# Nanobody design against a MerR family transcriptional regulator

The target is a MerR family transcriptional regulator from Rummeliibacillus pycnus.

Target sequence, possibly a single domain of the protein: MKIGEFLEKIQSTKDTIRYYEELSLIEPLTKGDKRDYTEKDMNDFYIIKEMESLGLTIREIQTIFHIKRSAGFHSPSLLQDIQDKINGNIRKIESIEKELSIRKMKLNCLLSKLENLHNRD

Starting nanobody, numbered sequentially rather than by an antibody scheme: QVQLQESGGGLVQPGGSLTLSCAASGYTEDIKVIGWFRQAPGKENEGVAAIVIAFDYTTYADSVKGRFTISRDNAKDTVYLRMNSLKPEDTAIYYCASSGSYFFIWGNFKYWGQGTQVTVSS

Folding the sequences together gives this model.
Amino acid sequence: MKIGEFLEKIQSTKDTIRYYEELSLIEPLTKGDKRDYTEKDMNDFYIIKEMESLGLTIREIQTIFHIKRSAGFHSPSLLQDIQDKINGNIRKIESIEKELSIRKMKLNCLLSKLENLHNRD
Amino acid sequence: QVQLQESGGGLVQPGGSLTLSCAASGYTEDIKVIGWFRQAPGKENEGVAAIVIAFDYTTYADSVKGRFTISRDNAKDTVYLRMNSLKPEDTAIYYCASSGSYFFIWGNFKYWGQGTQVTVSS
């Protein structure tokens, strides 16, 4: 399909798709001098959006796509590498959650001290 | 909760054809991908074919490409694996499985059927 039909189906913009093509995240086939977008390109787009929604950076997504394309369908060891990278991101998020929880607890404690001083007066 | 049930296995001669069905029930709205896997005696479980439900994107293992076709009925939560030109090497228990992620098509299928036996012999 041509870019216009492709953009309508995925509800995206030409600038977004050209950006992903420049980064080699989406690699449409060429028929003559025209790009031919397929269901493979739609699937790649939804994978990119899924990874972005999980907070992965564009460079992390590029690395994962490079690994995915190198490994193909039947590479359990490469799937493990992708899982390890995702688990690393989860552990980063868990560390941030702990820090925010501690900060919230300290603010609540300060608020309680201020309320006690107010009530003395 | 997703439940998957395979059917259509059996005994077939080399060069024959067989169609497997995978019926999905339960909370099927979370399904992004349905795939077929197989396990032959003494071998590891391997991916055979998969279909992305939203837009029918299909992928095949090299060993079955050109012989097997995965498809689905849009009116039913059913996925089919049509197997043509069957070989003794295709003898295995065939499983359907589902994934809630576009990315984990082959490696992280959460829900699995019980399997159906396909035997290819003279």

Every structure and outcome here comes from computation, and no affinity has been measured.

## Candidate 1: V52N/Y57A

The V52N/Y57A variant's predicted grip on the target is looser than that of the starting design, which remains the parent sequence. Both substitutions lie in CDR2. In the parent, V52 only grazes target N43, while Y57 lies against target E39, K40 and N43 on a helix. The variant cannot be placed reliably, so its contacts are unknown. Removing the tyrosine ring is the likelier cost, although the new asparagine may contribute.

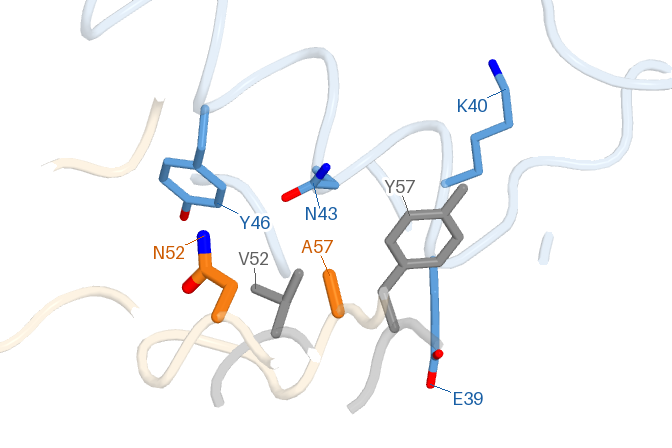
Y57A and V52N near target E39, K40, N43 and Y46, with old side chains in gray, new ones in orange and target residues in blue. Throughout, dashed lines are the polar contacts of just the one model drawn; the discussion ignores those that don't recur across predictions.

## Candidate 2: F55G/T59Y/G100L

On a quick pass, F55G/T59Y/G100L seems to hurt predicted binding, and the parent sequence stays. F55 in CDR2 covers target E39, M42, N43 and Y46, whereas T59 in CDR2 and G100 in CDR3 have no consistent partner. No dependable complex emerges for the variant. Glycine presumably leaves the patch under F55 bare, though leucine at 100 could also restrict the shape of CDR3.

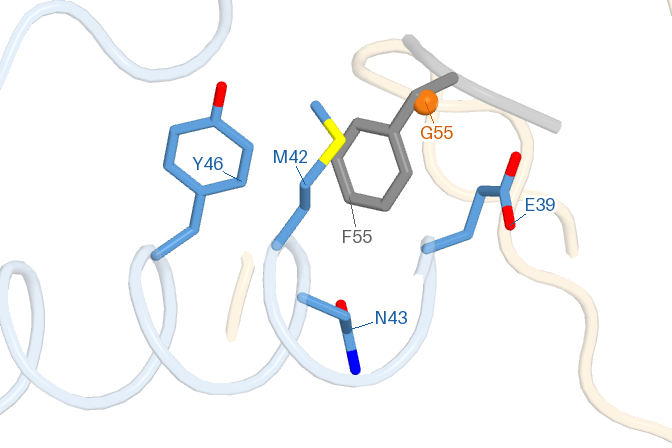
F55G beside target E39, M42, N43 and Y46.

## Candidate 3: I105F/N108L

With I105F/N108L in place, the binder is predicted to outbind the parent sequence, and both CDR3 substitutions carry forward. I105 makes no lasting contact, but F105 reaches target K68, L78 and I82. A broad nonpolar ring suits those aliphatic side chains, including the hydrocarbon stem of the lysine. Position 108 has no regular target contact as either asparagine or leucine. The contacts point to F105, but the two substitutions are not tested apart.

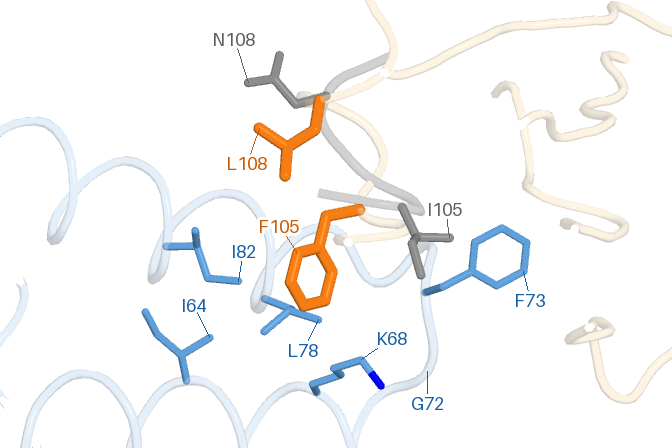
I105F and N108L, with the old binder laid onto the new pose, shown with target I64, K68, G72, F73, L78 and I82.

## Candidate 4: F55G/Y57A

The F55G/Y57A variant's modelled hold on the target is far looser than before, so the parent sequence is kept. The two CDR2 rings together cover target E39, K40, M42, N43 and Y46, and without them the binder finds no convincing position. Each substitution has already appeared in a losing candidate. Here nothing else changes, which suggests that this pair of rings anchors the binder to the helix, although their separate shares are unknown.

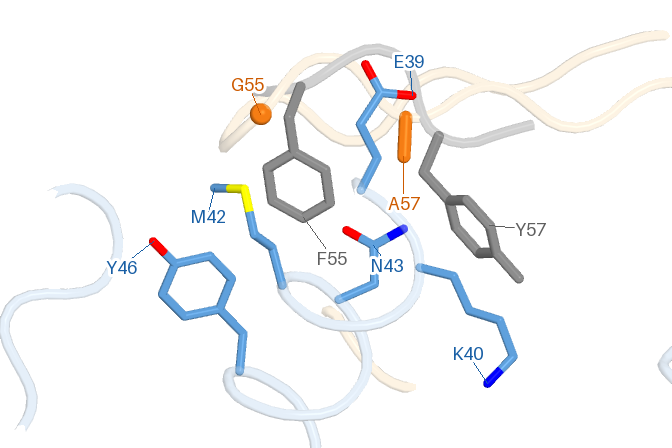
F55G and Y57A with target E39, K40, M42, N43 and Y46.

## Candidate 5: Y57K/Y102W/F103W

At first look, Y57K/Y102W/F103W seems to hurt predicted binding badly, and it is dropped. In the parent sequence, Y102 in CDR3 rests on target Y46 and I47 and hydrogen bonds through its backbone to target E50. Its neighbor F103 meets target I47 and M51. The variant's placement is too uncertain to read. Adjacent tryptophans may be too bulky here, and lysine at 57 trades a flat contact surface for a flexible, charged chain near target K40.

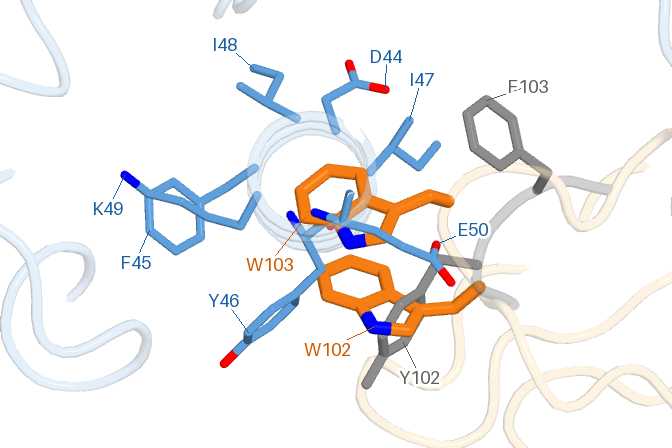
F103W and Y102W, with the variant laid onto the earlier design's pose, beside target residues D44 through E50.

## Candidate 6: F103P/F104I

Carrying F103P/F104I, the binder is expected to fall far short of the parent sequence, which stands. F103 normally touches target I47 and M51, and F104 meets F73 on a target loop. The model cannot settle on a bound arrangement for the variant. Proline constrains the backbone and removes an amide hydrogen, so it may distort CDR3, while isoleucine gives up the pairing of aromatic rings with target F73.

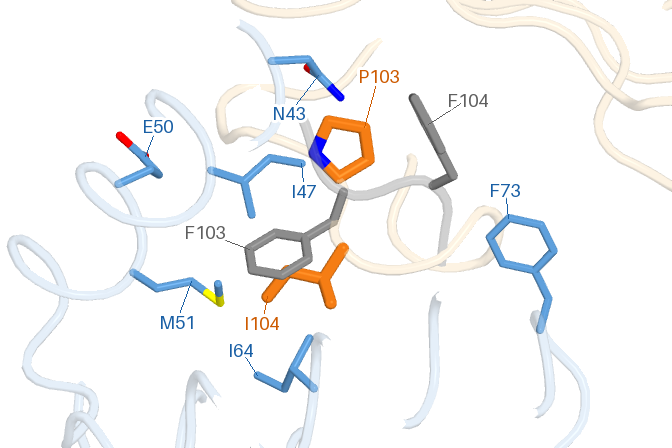
F103P and F104I with target N43, I47, E50, M51, I64 and F73.

## Candidate 7: Y102F/F103L/W106E

The Y102F/F103L/W106E variant's predicted grip is far tighter than before, and it becomes the parent sequence. F102 keeps the tyrosine's contacts with target Y46, I47 and E50, and adds both packing and a backbone hydrogen bond to target N43. L103 retains target I47 and M51 and also reaches target I64, a nonpolar cluster well suited to leucine.

Where W106 only brushes target F73, E106 forms a hydrogen bond with it, backbone to backbone. The unchanged binder residue T59 now touches target F73 as well. Trimming three large side chains may let CDR3 seat more closely, but no single substitution can take the credit.

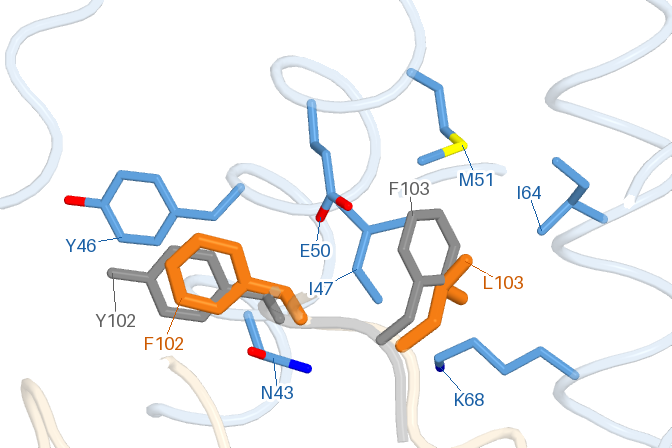
Y102F and F103L with target N43, Y46, I47, E50, M51, I64 and K68.

## Candidate 8: Y57L/S101A/F105L

A quick check of Y57L/S101A/F105L shows a large drop in predicted binding, leaving the parent sequence unchanged. Y57 lies along target E39, K40 and N43, S101 in CDR3 hydrogen bonds to target E50, and F105 now contacts target K68 and L79. The variant yields no trustworthy pose. Alanine lacks the hydroxyl that can pair with a glutamate, and each leucine offers less surface than the ring it replaces, so the loss may have several sources.

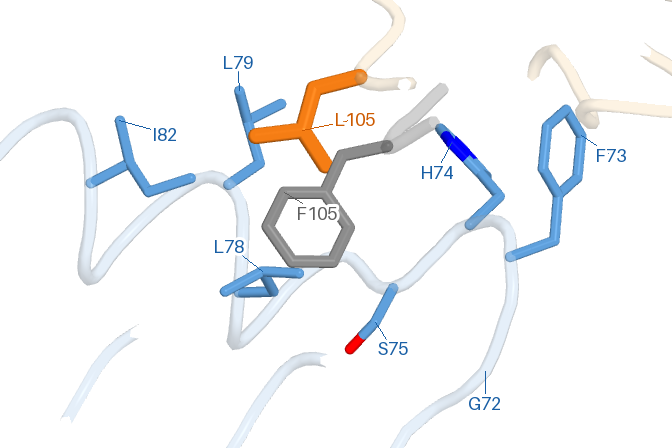
F105L with target G72, F73, H74, S75, L78, L79 and I82.

## Candidate 9: F102Y/L108V

With F102Y/L108V, the binder appears in the model to underperform the parent sequence by a wide margin, and neither substitution is kept. Y102 preserves the backbone hydrogen bonds to target N43 and E50 and still meets target Y46, but it no longer packs against target N43 or I47. Elsewhere, L103 loses target I64 and F105 loses target K68.

The added hydroxyl may keep the loop from seating fully, consistent with candidate 7. Neither leucine nor valine at 108 holds a target contact, but an indirect effect on the loop remains possible.

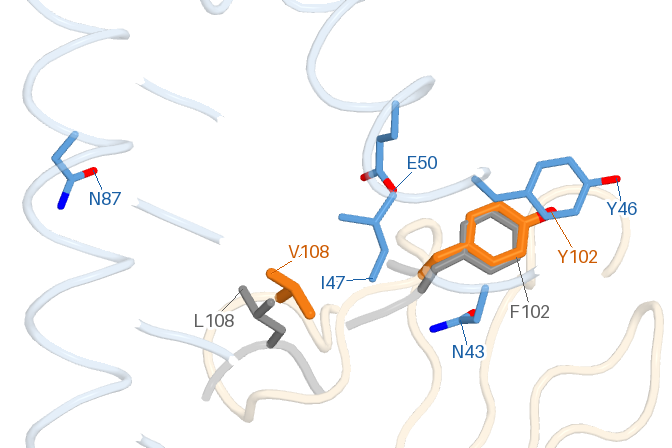
F102Y and L108V with target N43, Y46, I47, E50 and N87.

## Candidate 10: F55Y/F105W

The F55Y/F105W variant's computed grip is about the same as before, so the parent sequence is retained. Y55 stays on target M42, N43 and Y46 and gains a hydrogen bond to N43, but gives up target E39. W105 keeps target K68 and L79 and spreads to target I64, S75, P76 and I82. Binder E106 and G107 also gain backbone hydrogen bonds to target S75.

Both positions appear to tolerate another aromatic residue, unless a gain at one masks a loss at the other. The contacts do not explain why the wider footprint brings no advantage.

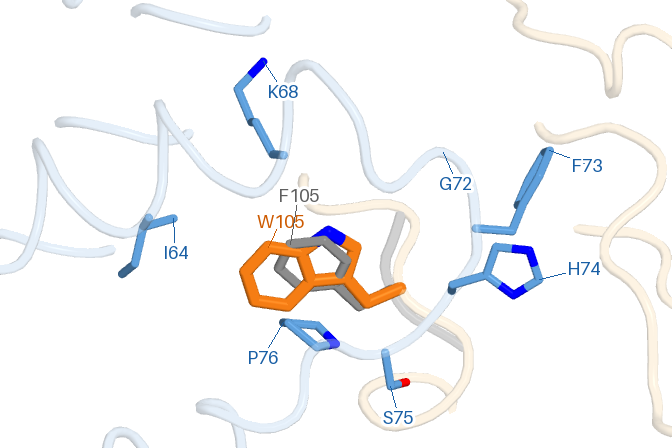
F105W with target I64, K68, G72, F73, H74, S75 and P76.

## Candidate 11: G100R/F102V/G107L

On a quick pass, G100R/F102V/G107L seems to hurt predicted binding severely, and the parent sequence stays. Neither CDR3 glycine contacts the target consistently, while F102 engages target N43, Y46, I47 and E50. No reliable complex is obtained. Valine probably covers too little of the helix, and large side chains in place of the glycines may crowd the loop or block backbone angles it needs.

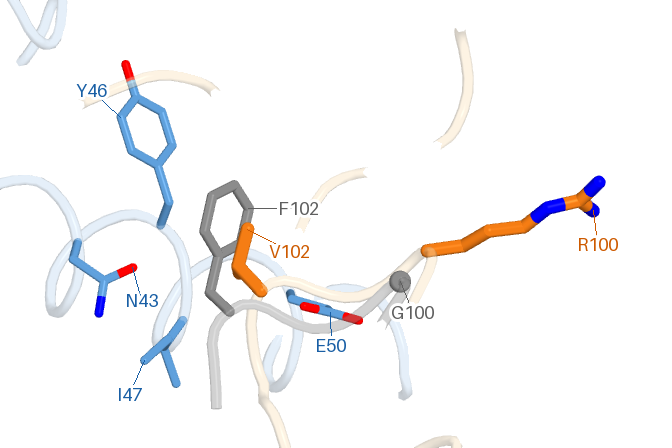
F102V and G100R with target N43, Y46, I47 and E50.

## Candidate 12: V52N/G100T/F104L

With V52N/G100T/F104L in place, the binder is predicted to fall well below the parent sequence and is set aside. N52 turns a glancing contact with target N43 into a hydrogen bond, T100 skims target E50, and L104 still touches target F73. However, framework residue F37 loses target F73, and F102 loses both its packing and its backbone hydrogen bond to target N43.

N52 may compete with F102 for that asparagine, or the smaller residue at 104 may change how target F73 sits. In either case, a new hydrogen bond does not guarantee a better interface.

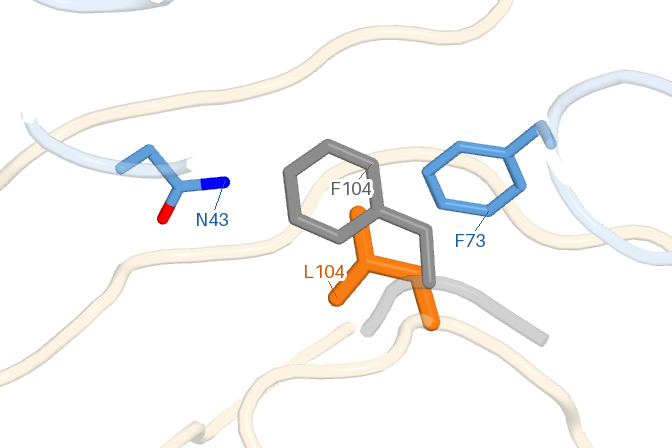
F104L with target N43 and F73.

## Candidate 13: A50D/F104W

The A50D/F104W variant's expected hold on the target is looser than before, and the parent sequence is kept. Binder A50 in CDR2 sits against target F73, a contact that D50 does not maintain. W104 leaves F73 for target I47, M51, I64 and K68, and the whole pose shifts. Binder F37 and T59 also lose target F73, and F102 loses its backbone hydrogen bond to target N43.

Together, F37, A50, T59 and F104 appear to form a pocket for the target's phenylalanine. Either a charged aspartate or an oversized tryptophan could disrupt it.

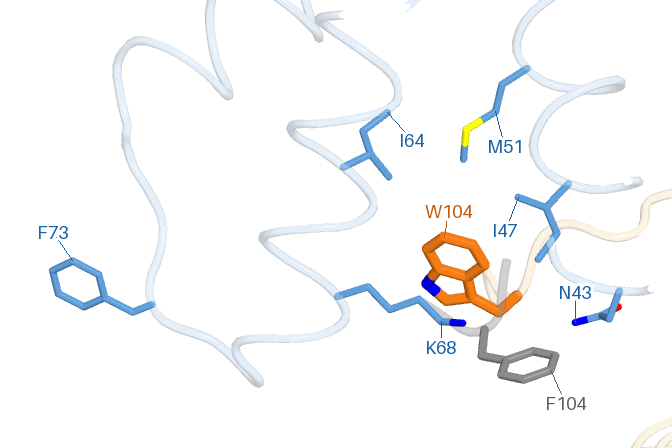
F104W with target N43, I47, M51, I64, K68 and F73.

## Candidate 14: F102V/K110N

A first look at F102V/K110N shows much weaker predicted binding, so it goes no further. V102 still meets target Y46 and I47 and keeps the backbone hydrogen bond to target E50, but all contact with target N43 disappears. Position 110 in CDR3 has no persistent partner as lysine or asparagine. The short, branched valine is the likelier cause, in line with candidate 11, though it is never tested alone.

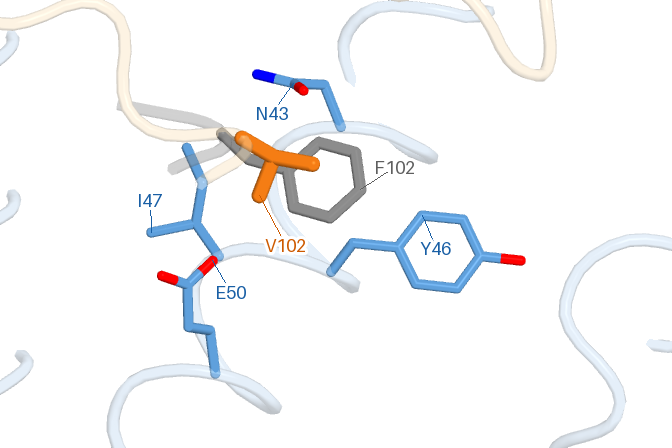
F102V with target N43, Y46, I47 and E50.

## Candidate 15: S101T/F105R

Carrying S101T/F105R, the binder is modelled as greatly underperforming the parent sequence, which stands. S101 supplies a hydrogen bond to target E50, and F105 lies against target K68 and L79. The variant's position on the target is unresolved. Threonine keeps a hydroxyl but adds a methyl group that may not fit. Arginine brings positive charge toward a lysine and a leucine, a plausible mismatch with both.

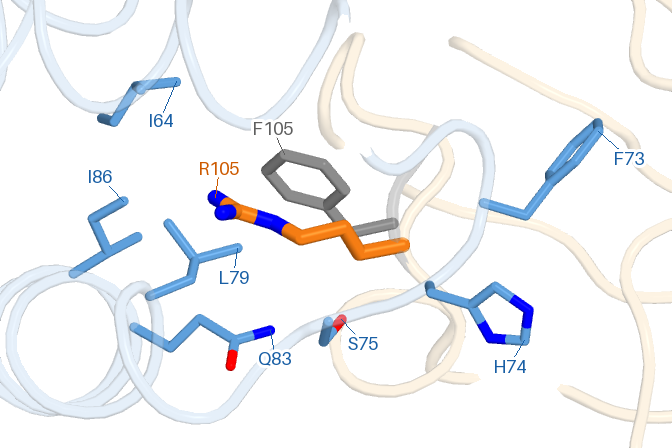
F105R, with the variant laid onto the earlier design's pose, shown with target I64, F73, H74, S75, L79, Q83 and I86.

## Candidate 16: F102K/F105H

The F102K/F105H variant's predicted grip is far looser than before, and the parent sequence is unchanged. It replaces both the ring on target N43, Y46 and I47 and the ring on target K68 and L79, and no credible docking results. Lysine puts a charge where a nonpolar ring fits, and histidine is smaller and more polar than phenylalanine. Lost hydrophobic packing at one or both sites is a reasonable inference.

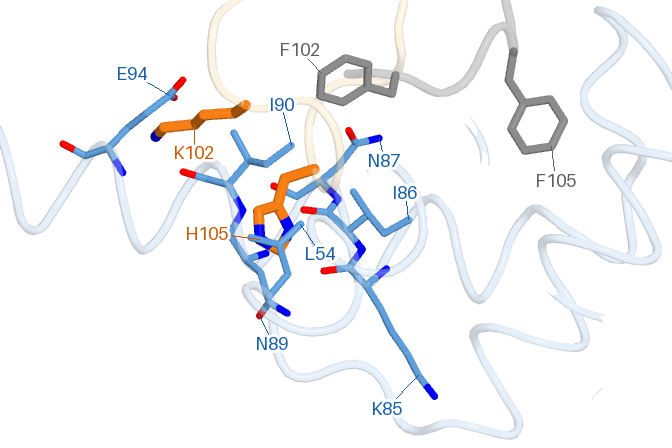
F105H and F102K, with the variant laid onto the earlier design's pose, shown with target L54, K85, I86, N87, N89, I90 and E94.

## Candidate 17: T59Y/E106R/G107S

On a quick pass, T59Y/E106R/G107S seems to help predicted binding, and all three substitutions carry forward. Y59 keeps the threonine's contact with target F73 and extends to target G72. R106 retains the backbone hydrogen bond to target F73 despite the charge reversal, suggesting that the main chain matters most there. S107 lightly touches target S75 and L79, where glycine has no regular contact.

Fuller coverage of the target loop may explain the gain, though the individual effects are not separated. T59Y also appears in the losing candidate 2, but there it accompanies the removal of the F55 ring, on a different parent.

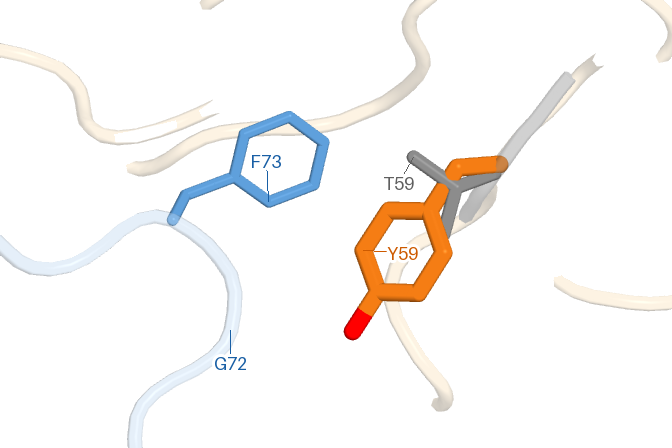
T59Y with target G72 and F73.

## The resulting design and what the target wants

Candidate 17 is the best design overall, with a confidently modelled interface and far better predicted binding than the start. It differs from the starting nanobody by T59Y/Y102F/F103L/I105F/W106R/G107S/N108L.

Final sequence: QVQLQESGGGLVQPGGSLTLSCAASGYTEDIKVIGWFRQAPGKENEGVAAIVIAFDYTYYADSVKGRFTISRDNAKDTVYLRMNSLKPEDTAIYYCASSGSFLFFRSLFKYWGQGTQVTVSS

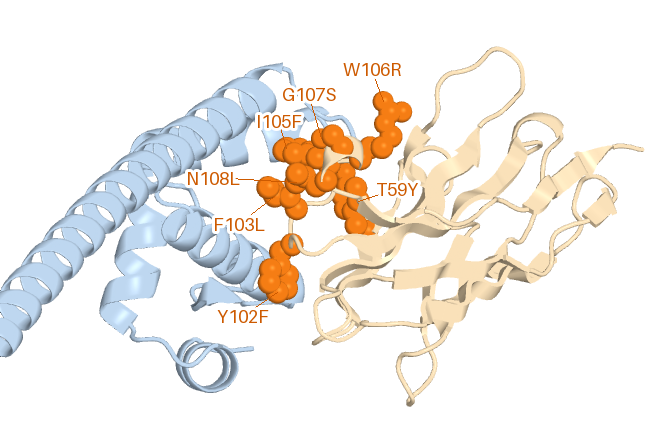
The whole final complex, with the target in pale blue, the binder in pale orange and the side chains that differ from the start as orange spheres.

Along the target helix from E39 to M51, the predictions favor aromatic residues at binder positions 55 and 57, serine at 101 to hydrogen bond with target E50, and phenylalanine at 102, whose backbone bonds to target N43 and E50. Leucine at 103 suits the nonpolar cluster of target I47, M51 and I64.

At the target loop, they favor enclosing F73 with binder F37, a small A50, Y59 and F104, while the backbone of 106 bonds to it with either glutamate or arginine in place. Position 105 appears to want a large, nonpolar aromatic ring near target K68. In the final model, F105 also meets target H74, and L108 rests on target L79.

The predictions disfavor stripping the CDR2 rings, replacing S101, F102 or F104, placing a charge in the pocket for target F73, or putting a smaller or more polar residue at 105. Every candidate changes several positions, so these preferences are inferred from combinations. Across them, extra contacts offer no predicted benefit when they come at the expense of the existing hold on target N43 and F73.